Q: The target is a DUF3806 domain-containing protein from Bordetella, with this sequence: MDPKIEALSPAEQQLLDDQFAHADELVQSHTRKPLDGSHEDLVALQRLLDTKTIEPEAQYTLESLGVAFGRVFTKQFPAYHWCMVEDEFGRDPAVQYKQTSLLVFPSQMLLKRVEERTPFTVPGLYEEMRIQLDDIRNEHFPGE

The starting binder is this miniprotein: MIKKKKKIVTIDVPDPKLKAKVIYFLRRSSIIPFSPGEISFTVPGASEKELDELLKIIEEILK

A model of the two together, with the target as the first chain:
């Protein structure tokens, strides 16, 4: 069964806002500059991760950094928007291209890579995500 | 059947229960699943070796 793609409820929007605020607090404690959704946020997130003060098991914090990461993308590319994706395994926030089945899960992207100790940079991961989303969009949704 | 093109992997998964398992597994990898009977995805920043390792895990799920 394919997952359900649904709009955020007001409570779910508030939850994402709270996660963004959590990420913003942490970044400000290290950089003294707030997140504003610009590309500079990617550098700020990278600097925070470079401090090694965030435990790999800190799931809520790492998901919150992923929400901030995803917000940079949706601000740059308004054709992508936040949604909820639900199946028998759970309900998670995602970013959807228009009303297609093209999805990415930014809240999981940083968490997974930190958990698994996969080498990456936040700006590099963002650029790879942008390129690969463009490639799969052009292949599978060329008229959208 | 598994196809690769420009780091885009496409998998035929006609069994809807197995499809749901593969989508759930891929969700944590920042995947883009879609199409009836089929999943297409990429993993941002993954090397070809990392992608091949991921495909081995998916093949185990599909057994």
């Amino acid at each position: 069964m394919d997952p359900k793609i649904e709009a955020l409820s007001p409570a779910e929007q508030q939850l994402l806002d709270d996660q963004f605020a959590h990420a913003d607090e942490l970044v400000q404690s290290h950089t003294r500059k707030p997140l504003d959704g610009s590309h500079e946020d990617l550098v700020a997130l990278q600097r925070l991760l470079d401090t090694k003060t965030i435990e790999p098991e800190a799931q809520y914090t790492l998901e919150s950094l992923g929400v901030a990461f995803g917000r940079v993308f949706t601000k740059q590319f308004p054709a992508y928007h936040w949604c909820m994706v639900e199946d028998e395994f759970g309900r998670d926030p995602a970013v959807q291209y228009k009303q297609t089945s093209l999805l990415v899960f930014p809240s999981q992207m940083l968490l997974k890579r930190v958990e698994e100790r996969t080498p990456f940079t936040v700006p590099g991961l963002y650029e790879e995500m942008r390129i690969q989303l463009d490639d799969i969009r052009n292949e599978h949704f060329p008229g959208e | 059947m598994i196809k690769k093109k420009k780091k885009i992997v496409t998998i035929d998964v006609p069994d809807p229960k197995l499809k749901a398992k593969v989508i759930y597994f891929l969700r944590r990898s920042s995947i883009i699943p879609f199409s009836p009977g089929e999943i297409s995805f990429t993993v941002p920043g993954a090397s070809e070796k990392e992608l091949d390792e991921l495909l081995k895990i998916i093949e185990e799920i599909l057994k």

A: All structures and outcomes here are computed by comparing modelled interfaces, and none is measured.

Q: Is the predicted effect of R28P with I31V on affinity enhancing, neutral or detrimental?

A: Strongly enhancing. The starting binder has no reliable placement on the target. Now Pro28, in its first helix, rests against the target's Lys112, while Val31, in its third strand, sits among the target's Leu102, Val104 and Leu133. Removing a positive charge near that lysine may help, as may fitting valine into a hydrophobic patch, but the effects cannot be separated. This becomes the running best.

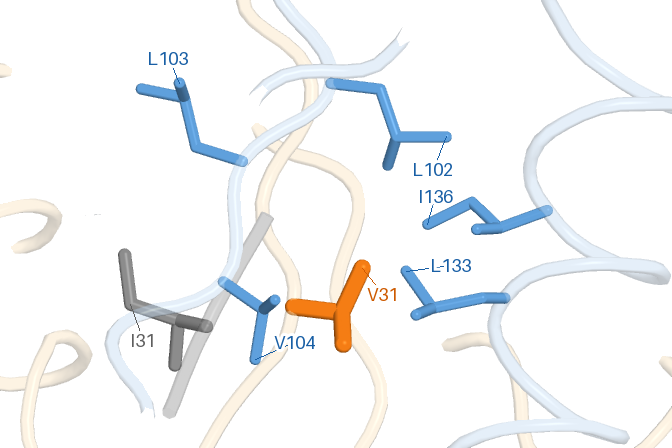
I31V beside the target's Leu102, Val104 and Leu133, with the old side chain gray, the new one orange and target residues blue. Here and below, any dashes link polar atoms that lie close in one sampled model; a bond that most other predictions lack is treated as absent in the text.

Q: How would binding shift with F34I?

A: It would probably not shift. In the binder's third strand, Phe34 lies against the target's Pro3, Ser101 and Leu103. Isoleucine keeps Pro3 and Leu103, reaches Asp2 and adds a backbone-to-backbone hydrogen bond with Ser101. Either hydrophobic side chain seems adequate, and the running best stands.

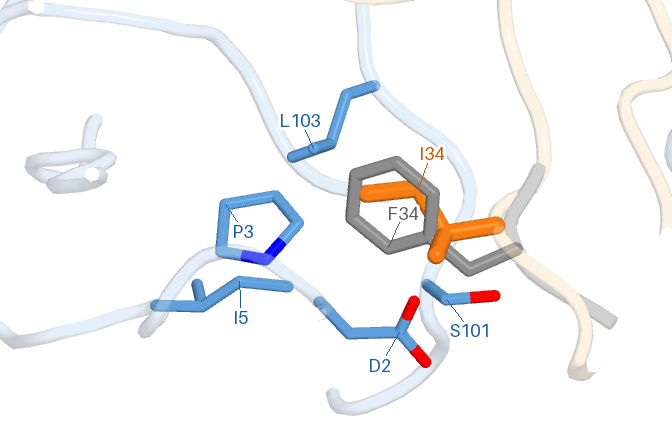
F34I with the target's Asp2, Pro3, Ser101 and Leu103.

Q: Does P28E with F41Q tend to improve or spoil binding?

A: It is predicted to spoil it badly, and the binder's placement becomes uncertain again. The design gives up Pro28, which meets the target's Lys112, and Phe41, a fourth-strand residue that only grazes the target's Ile136. Either loss could be responsible, and both swaps are dropped.

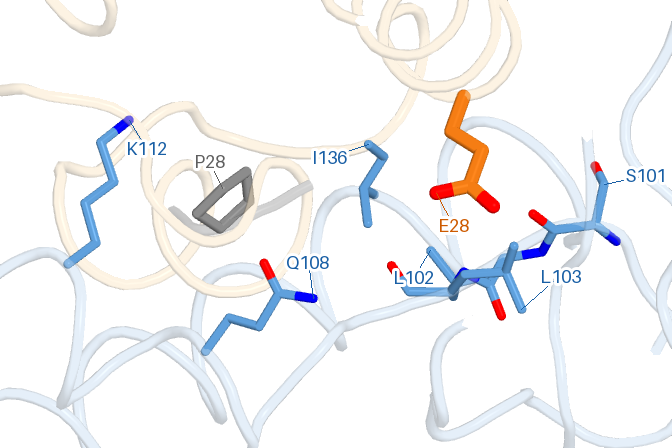
P28E laid onto the earlier design's pose, with the target's Gln108 and Lys112 among the residues drawn.

Q: Can the F41A variant out-bind the running best?

A: No, it is predicted to fall short. Alanine grazes the target's Ile136 just as phenylalanine does. The binder's Val31 and Thr42 gain contact with Ile136, while its Ser29 loses the target's Lys112. These shifts do not clearly explain the drop, so the ring may be supporting the binder's own fold. Phe41 stays.

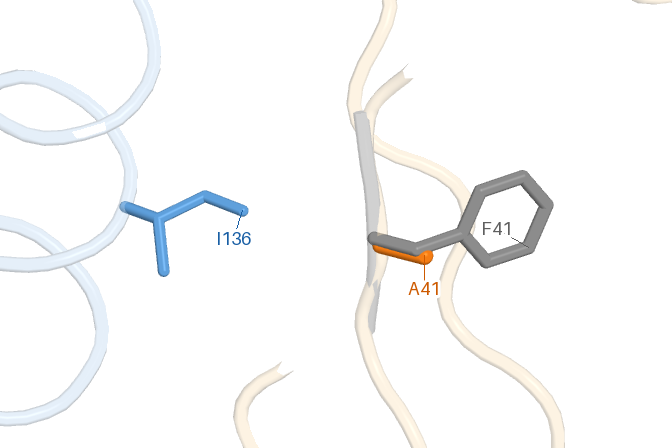
F41A near the target's Ile136.

Q: How would you classify S29Y together with F34I?

A: Enhancing, by prediction. Tyr29, in the binder's helix, keeps serine's contact with the target's Lys112 and its backbone hydrogen bond to Arg113. The longer side chain also leans on the target's Glu116 and hydrogen-bonds to it. Ile34 again pairs with the target's Ser101. Since F34I alone is neutral, tyrosine is the likelier cause, though the two may cooperate. Both are carried forward.

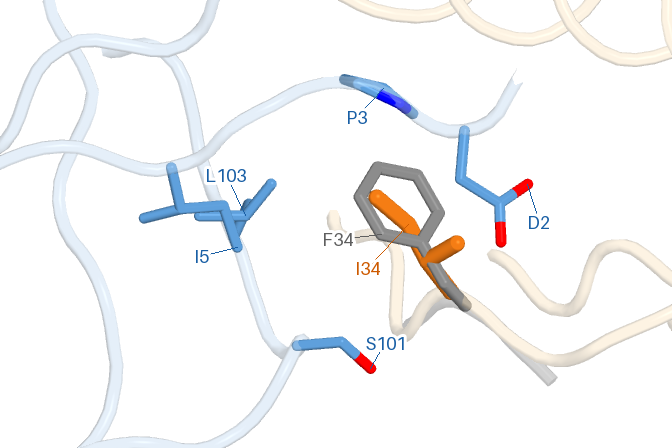
F34I with the target's Asp2, Pro3, Ser101 and Leu103.

Q: What would happen to binding if the binder took on K6E and R27I?

A: It would likely weaken sharply. The binder's helical Arg27 forms salt bridges with the target's Asp87 and Asp92. Isoleucine keeps the neighboring Phe105 contact and adds Gln108, but cannot pair with those acids. In a binder loop, Lys6 only brushes the target's Asp135, and glutamate makes no lasting contact. The lost bridges are the likelier cause, although neither swap is tested alone. Neither is kept.

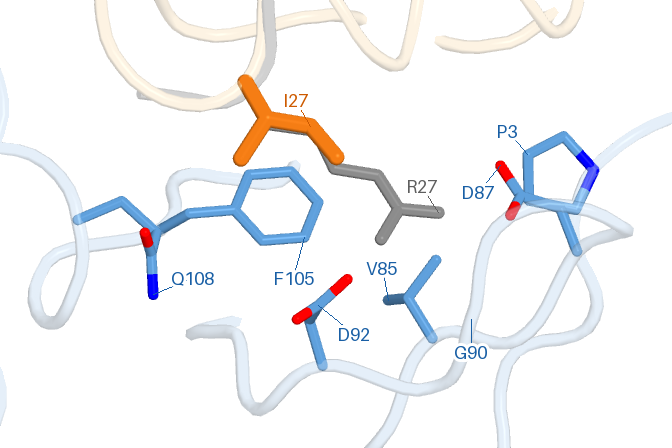
R27I with the target's Asp87, Asp92, Phe105 and Gln108.

Q: Does I34S tend to help or harm binding?

A: It is expected to harm it greatly. Serine retains a hydrogen bond to the target's Ser101, but loses the backbone-to-backbone pairing and isoleucine's packing against Asp2, Pro3 and Leu103. The binder's Pro33 also leaves the target's Leu102. A small polar side chain seems unable to hold this strand in place, so Ile34 stays.

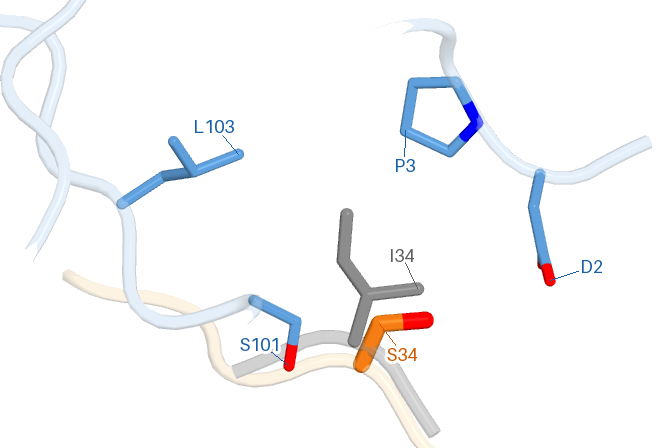
I34S with the target's Asp2, Pro3, Ser101 and Leu103.

Q: Can K19M with I34V beat the running best?

A: No, it is predicted to fall far short. Methionine removes the salt bridge from the binder's helical Lys19 to the target's Asp2. Val34 loses the same packing and backbone pairing as serine, suggesting that this position needs size as well as hydrophobicity. The blame cannot be divided, and both swaps are discarded.

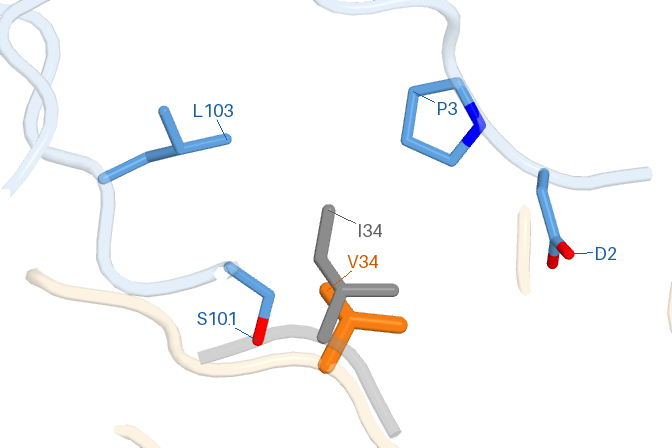
I34V with the target's Asp2, Pro3, Ser101 and Leu103.

Q: Is S35L enhancing, neutral or detrimental?

A: Enhancing, in the model. Ser35, in the binder's third strand, has no consistent contact with the target, whereas leucine reaches the target's His140. Covering that ring with a nonpolar side chain plausibly explains the gain. Leu35 joins the running best.

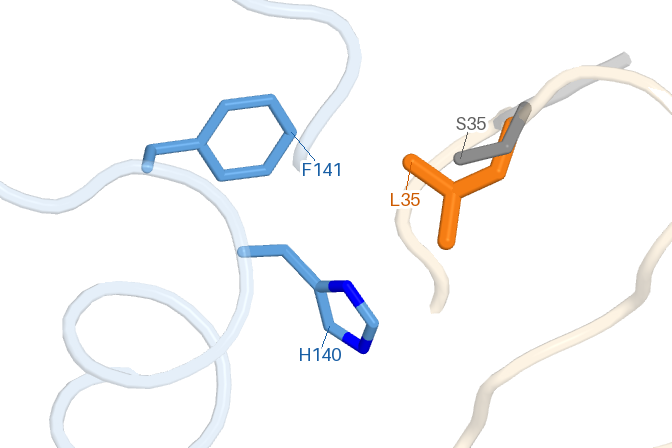
S35L beside the target's His140 and Phe141.

Q: How would binding respond to A20L, Y24H and R27K together?

A: It would probably strengthen. All three lie in the binder's first helix. Ala20 only skims the target, while leucine fits against the target's Pro3, Asp87, Glu88 and Phe89. His24 stays on Phe89 but loses tyrosine's hydrogen bond to that residue's backbone. Lys27 preserves the salt bridges to the target's Asp87 and Asp92. Leucine's fuller packing is a plausible, though unisolated, cause. All three are carried forward.

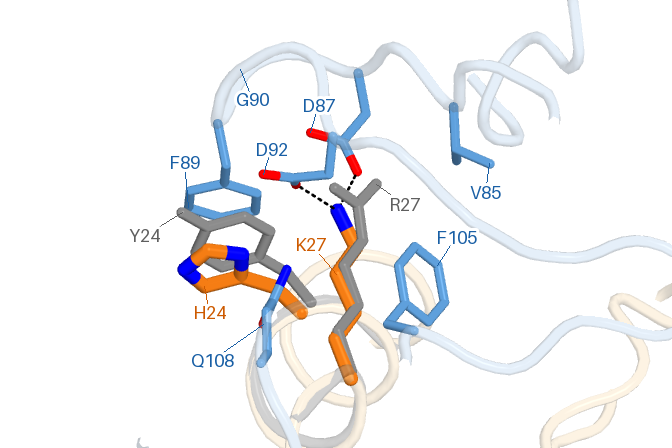
R27K and Y24H with the target's Asp87, Phe89, Asp92 and Phe105.

Q: Does L20I with Y29K tend to improve or spoil binding?

A: It is predicted to do neither. The binder's Ile20 keeps the target's Asp87 and Phe89 but loses Pro3 and Glu88. Its Lys29 trades tyrosine's packing and hydrogen bond with the target's Glu116 for a salt bridge. Gains and losses may cancel, or both swaps may be harmless. The running best is unchanged.

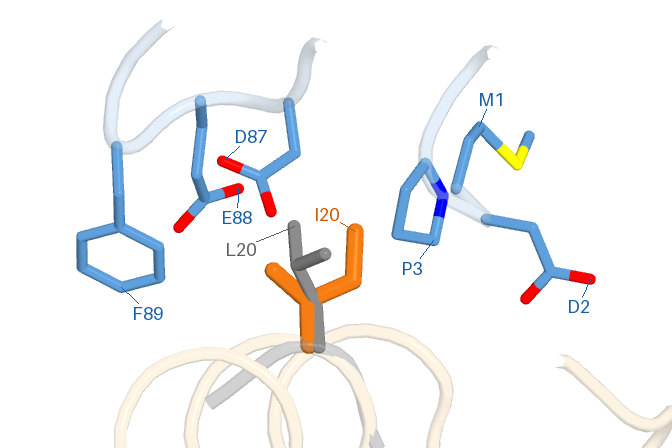
L20I with the target's Pro3, Asp87, Glu88 and Phe89.

Q: Can the I32W variant outdo the running best?

A: No, its modelled binding is weaker. The binder's Ile32 pairs backbone to backbone with the target's Leu103. Tryptophan keeps that bond and adds packing against Leu103 and Phe105, but the binder's Val31 and Thr42 lose the target's Ile136. The bulky ring may gain local contact by shifting the binder's sheet. Ile32 stays.

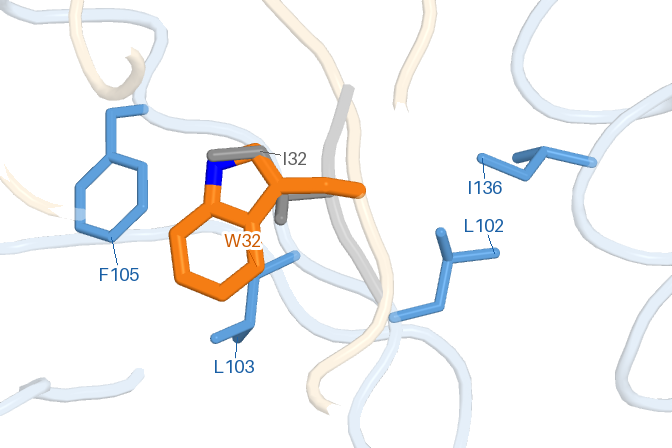
I32W with the target's Leu102, Leu103, Phe105 and Ile136.

Q: How would you classify D12E?

A: Neutral, by prediction. Neither acid at this position in the binder's second strand makes lasting contact with the target, and the charge is unchanged. Asp12 is retained.

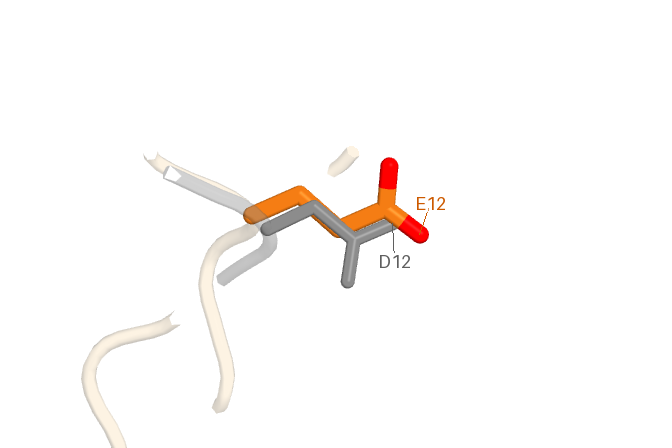
D12E, with no target residue close enough to be drawn.

Q: How would binding shift with P33A?

A: It would probably strengthen. Pro33, in the binder's third strand, touches the target's Leu102, Ile136, His140 and Phe141. Alanine keeps only Phe141, and the binder's Ile34 loses the target's Leu103, so the contacts do not explain the gain. Proline constrains the backbone and often suits strands poorly, so alanine may let this one relax. Ala33 enters the running best.

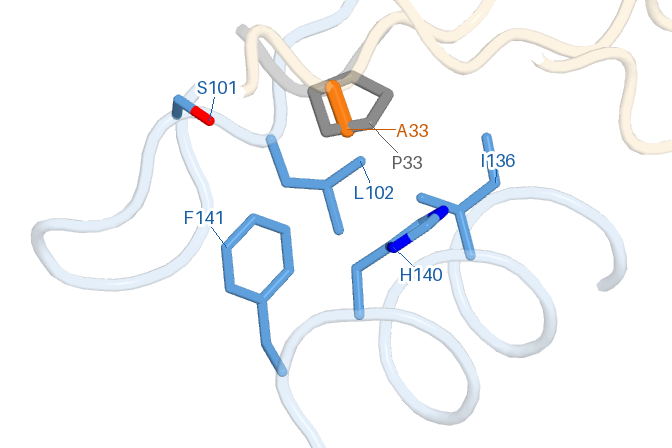
P33A with the target's Leu102, Ile136, His140 and Phe141.

Q: Do M1G, T10D and K63N together tend to help or harm binding?

A: Neither, in the model. The binder's terminal residues stay clear of the target before and after, and its second-strand position 10 only brushes the target's His140 either way. A salt bridge from the binder's Lys5 to the target's Glu139 disappears without evident net cost. None of these swaps is kept.

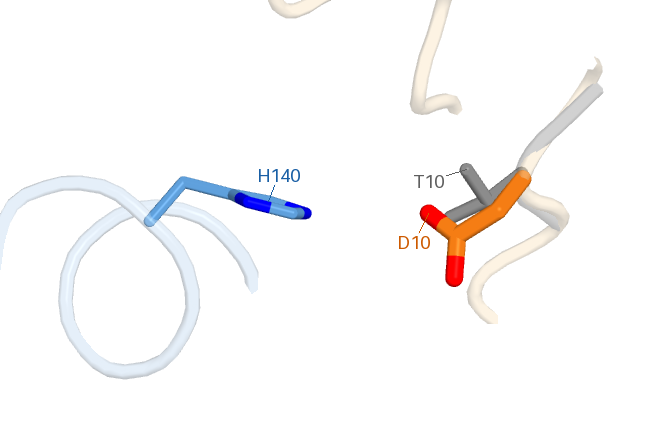
T10D near the target's His140.

Q: Can the variant with P28H, P44H and G45R out-bind the running best?

A: No, it is predicted to fall short. The binder's Pro28 and its loop residue Pro44 both hydrogen-bond through their backbones to the target's Arg113, and neither histidine does. His44 also leaves the target's Glu128 and Met129 for Ile131, while Arg45, like glycine, makes only glancing contact. Elsewhere, the binder's Tyr29 loses its bond to the target's Arg113, and its Lys7 and Lys27 lose salt bridges to the target's Glu128 and Asp87, respectively. The binder seems to have shifted, though no single swap can be blamed. All are dropped.

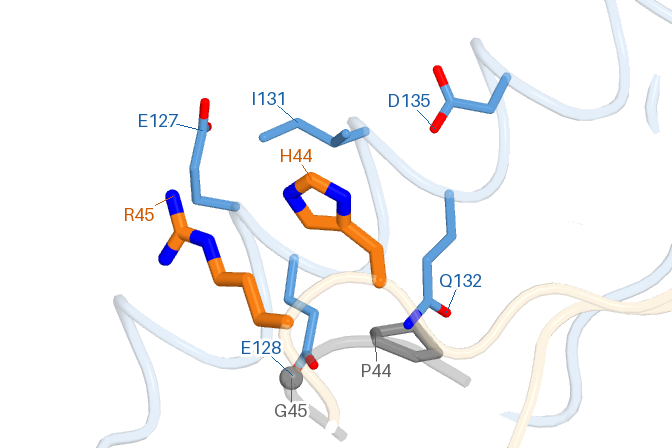
P44H and G45R near the target's Glu128, Ile131 and Gln132, with the old binder laid onto the new pose.

Q: Is V22I enhancing, neutral or detrimental?

A: It is predicted to be neutral. This position in the binder's first helix does not engage the target with either side chain, so the extra carbon apparently matters little. Val22 stays.

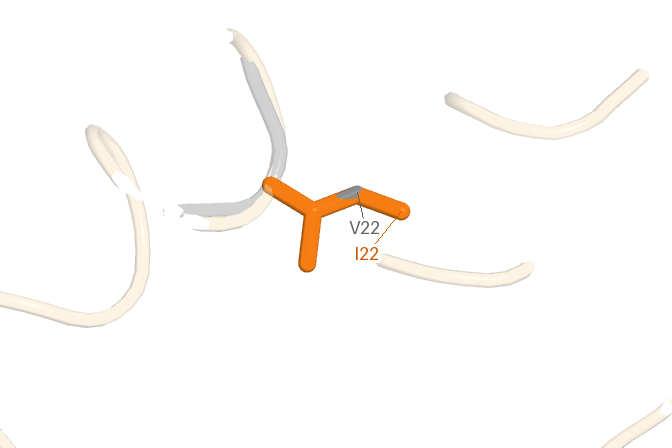
V22I, with no target residue close enough to be drawn.

Q: What would I11V do to binding?

A: Probably nothing. Neither side chain at this second-strand position reaches the target consistently, and the binder seems to tolerate the smaller one. Ile11 stays.

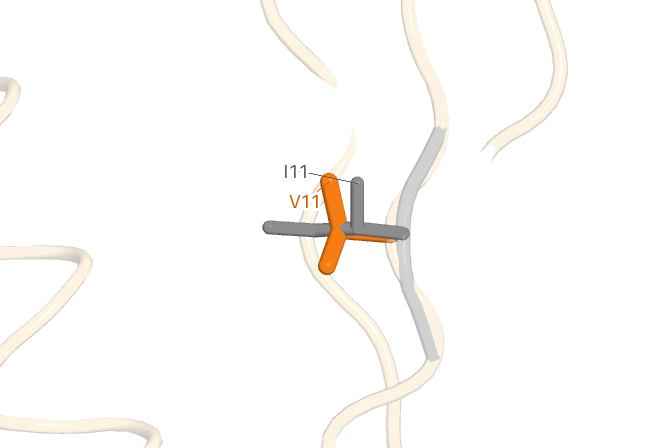
I11V, with no target residue close enough to be drawn.

Q: Which design is best overall?

A: The one carrying A20L, Y24H, R27K, R28P, S29Y, I31V, P33A, F34I and S35L. Its interface is modelled with confidence, and its predicted binding is far better than the starting binder's.

Its sequence is: MIKKKKKIVTIDVPDPKLKLKVIHFLKPYSVIAILPGEISFTVPGASEKELDELLKIIEEILK

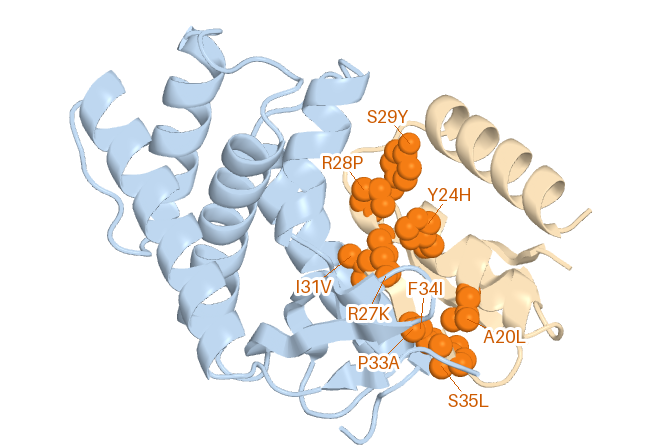
The final complex, with the target pale blue, the binder pale orange and the side chains that differ from the start as orange spheres.

Q: What does this target want from a binder?

A: The predictions favor a strand whose backbone, at binder positions 32 and 34, pairs with the target's Leu103 and Ser101. Along it, they favor Val31 against the target's Val104, Leu133 and Ile136, alanine over proline at 33, isoleucine or phenylalanine at 34 beside the target's Pro3, and Leu35 against its His140 and Phe141.

On the binder's helix, they favor a branched hydrophobic residue at 20 and a ring at 24, both against the target's Phe89. Positive charges at 19 and 27 suit the target's Asp2 and its Asp87 and Asp92, respectively, and tyrosine or perhaps lysine at 29 reaches the target's Glu116. The binder's Pro28 and Pro44 offer their backbones to the target's Arg113. Much of this rests on combined swaps, so individual contributions remain uncertain.

The predictions argue against serine at binder position 34, tryptophan at 32 and alanine at 41. More tentatively, they disfavor valine at 34, removing the charges at 19 or 27, and replacing Pro28 or Pro44. Conservative swaps away from the interface are expected to gain nothing.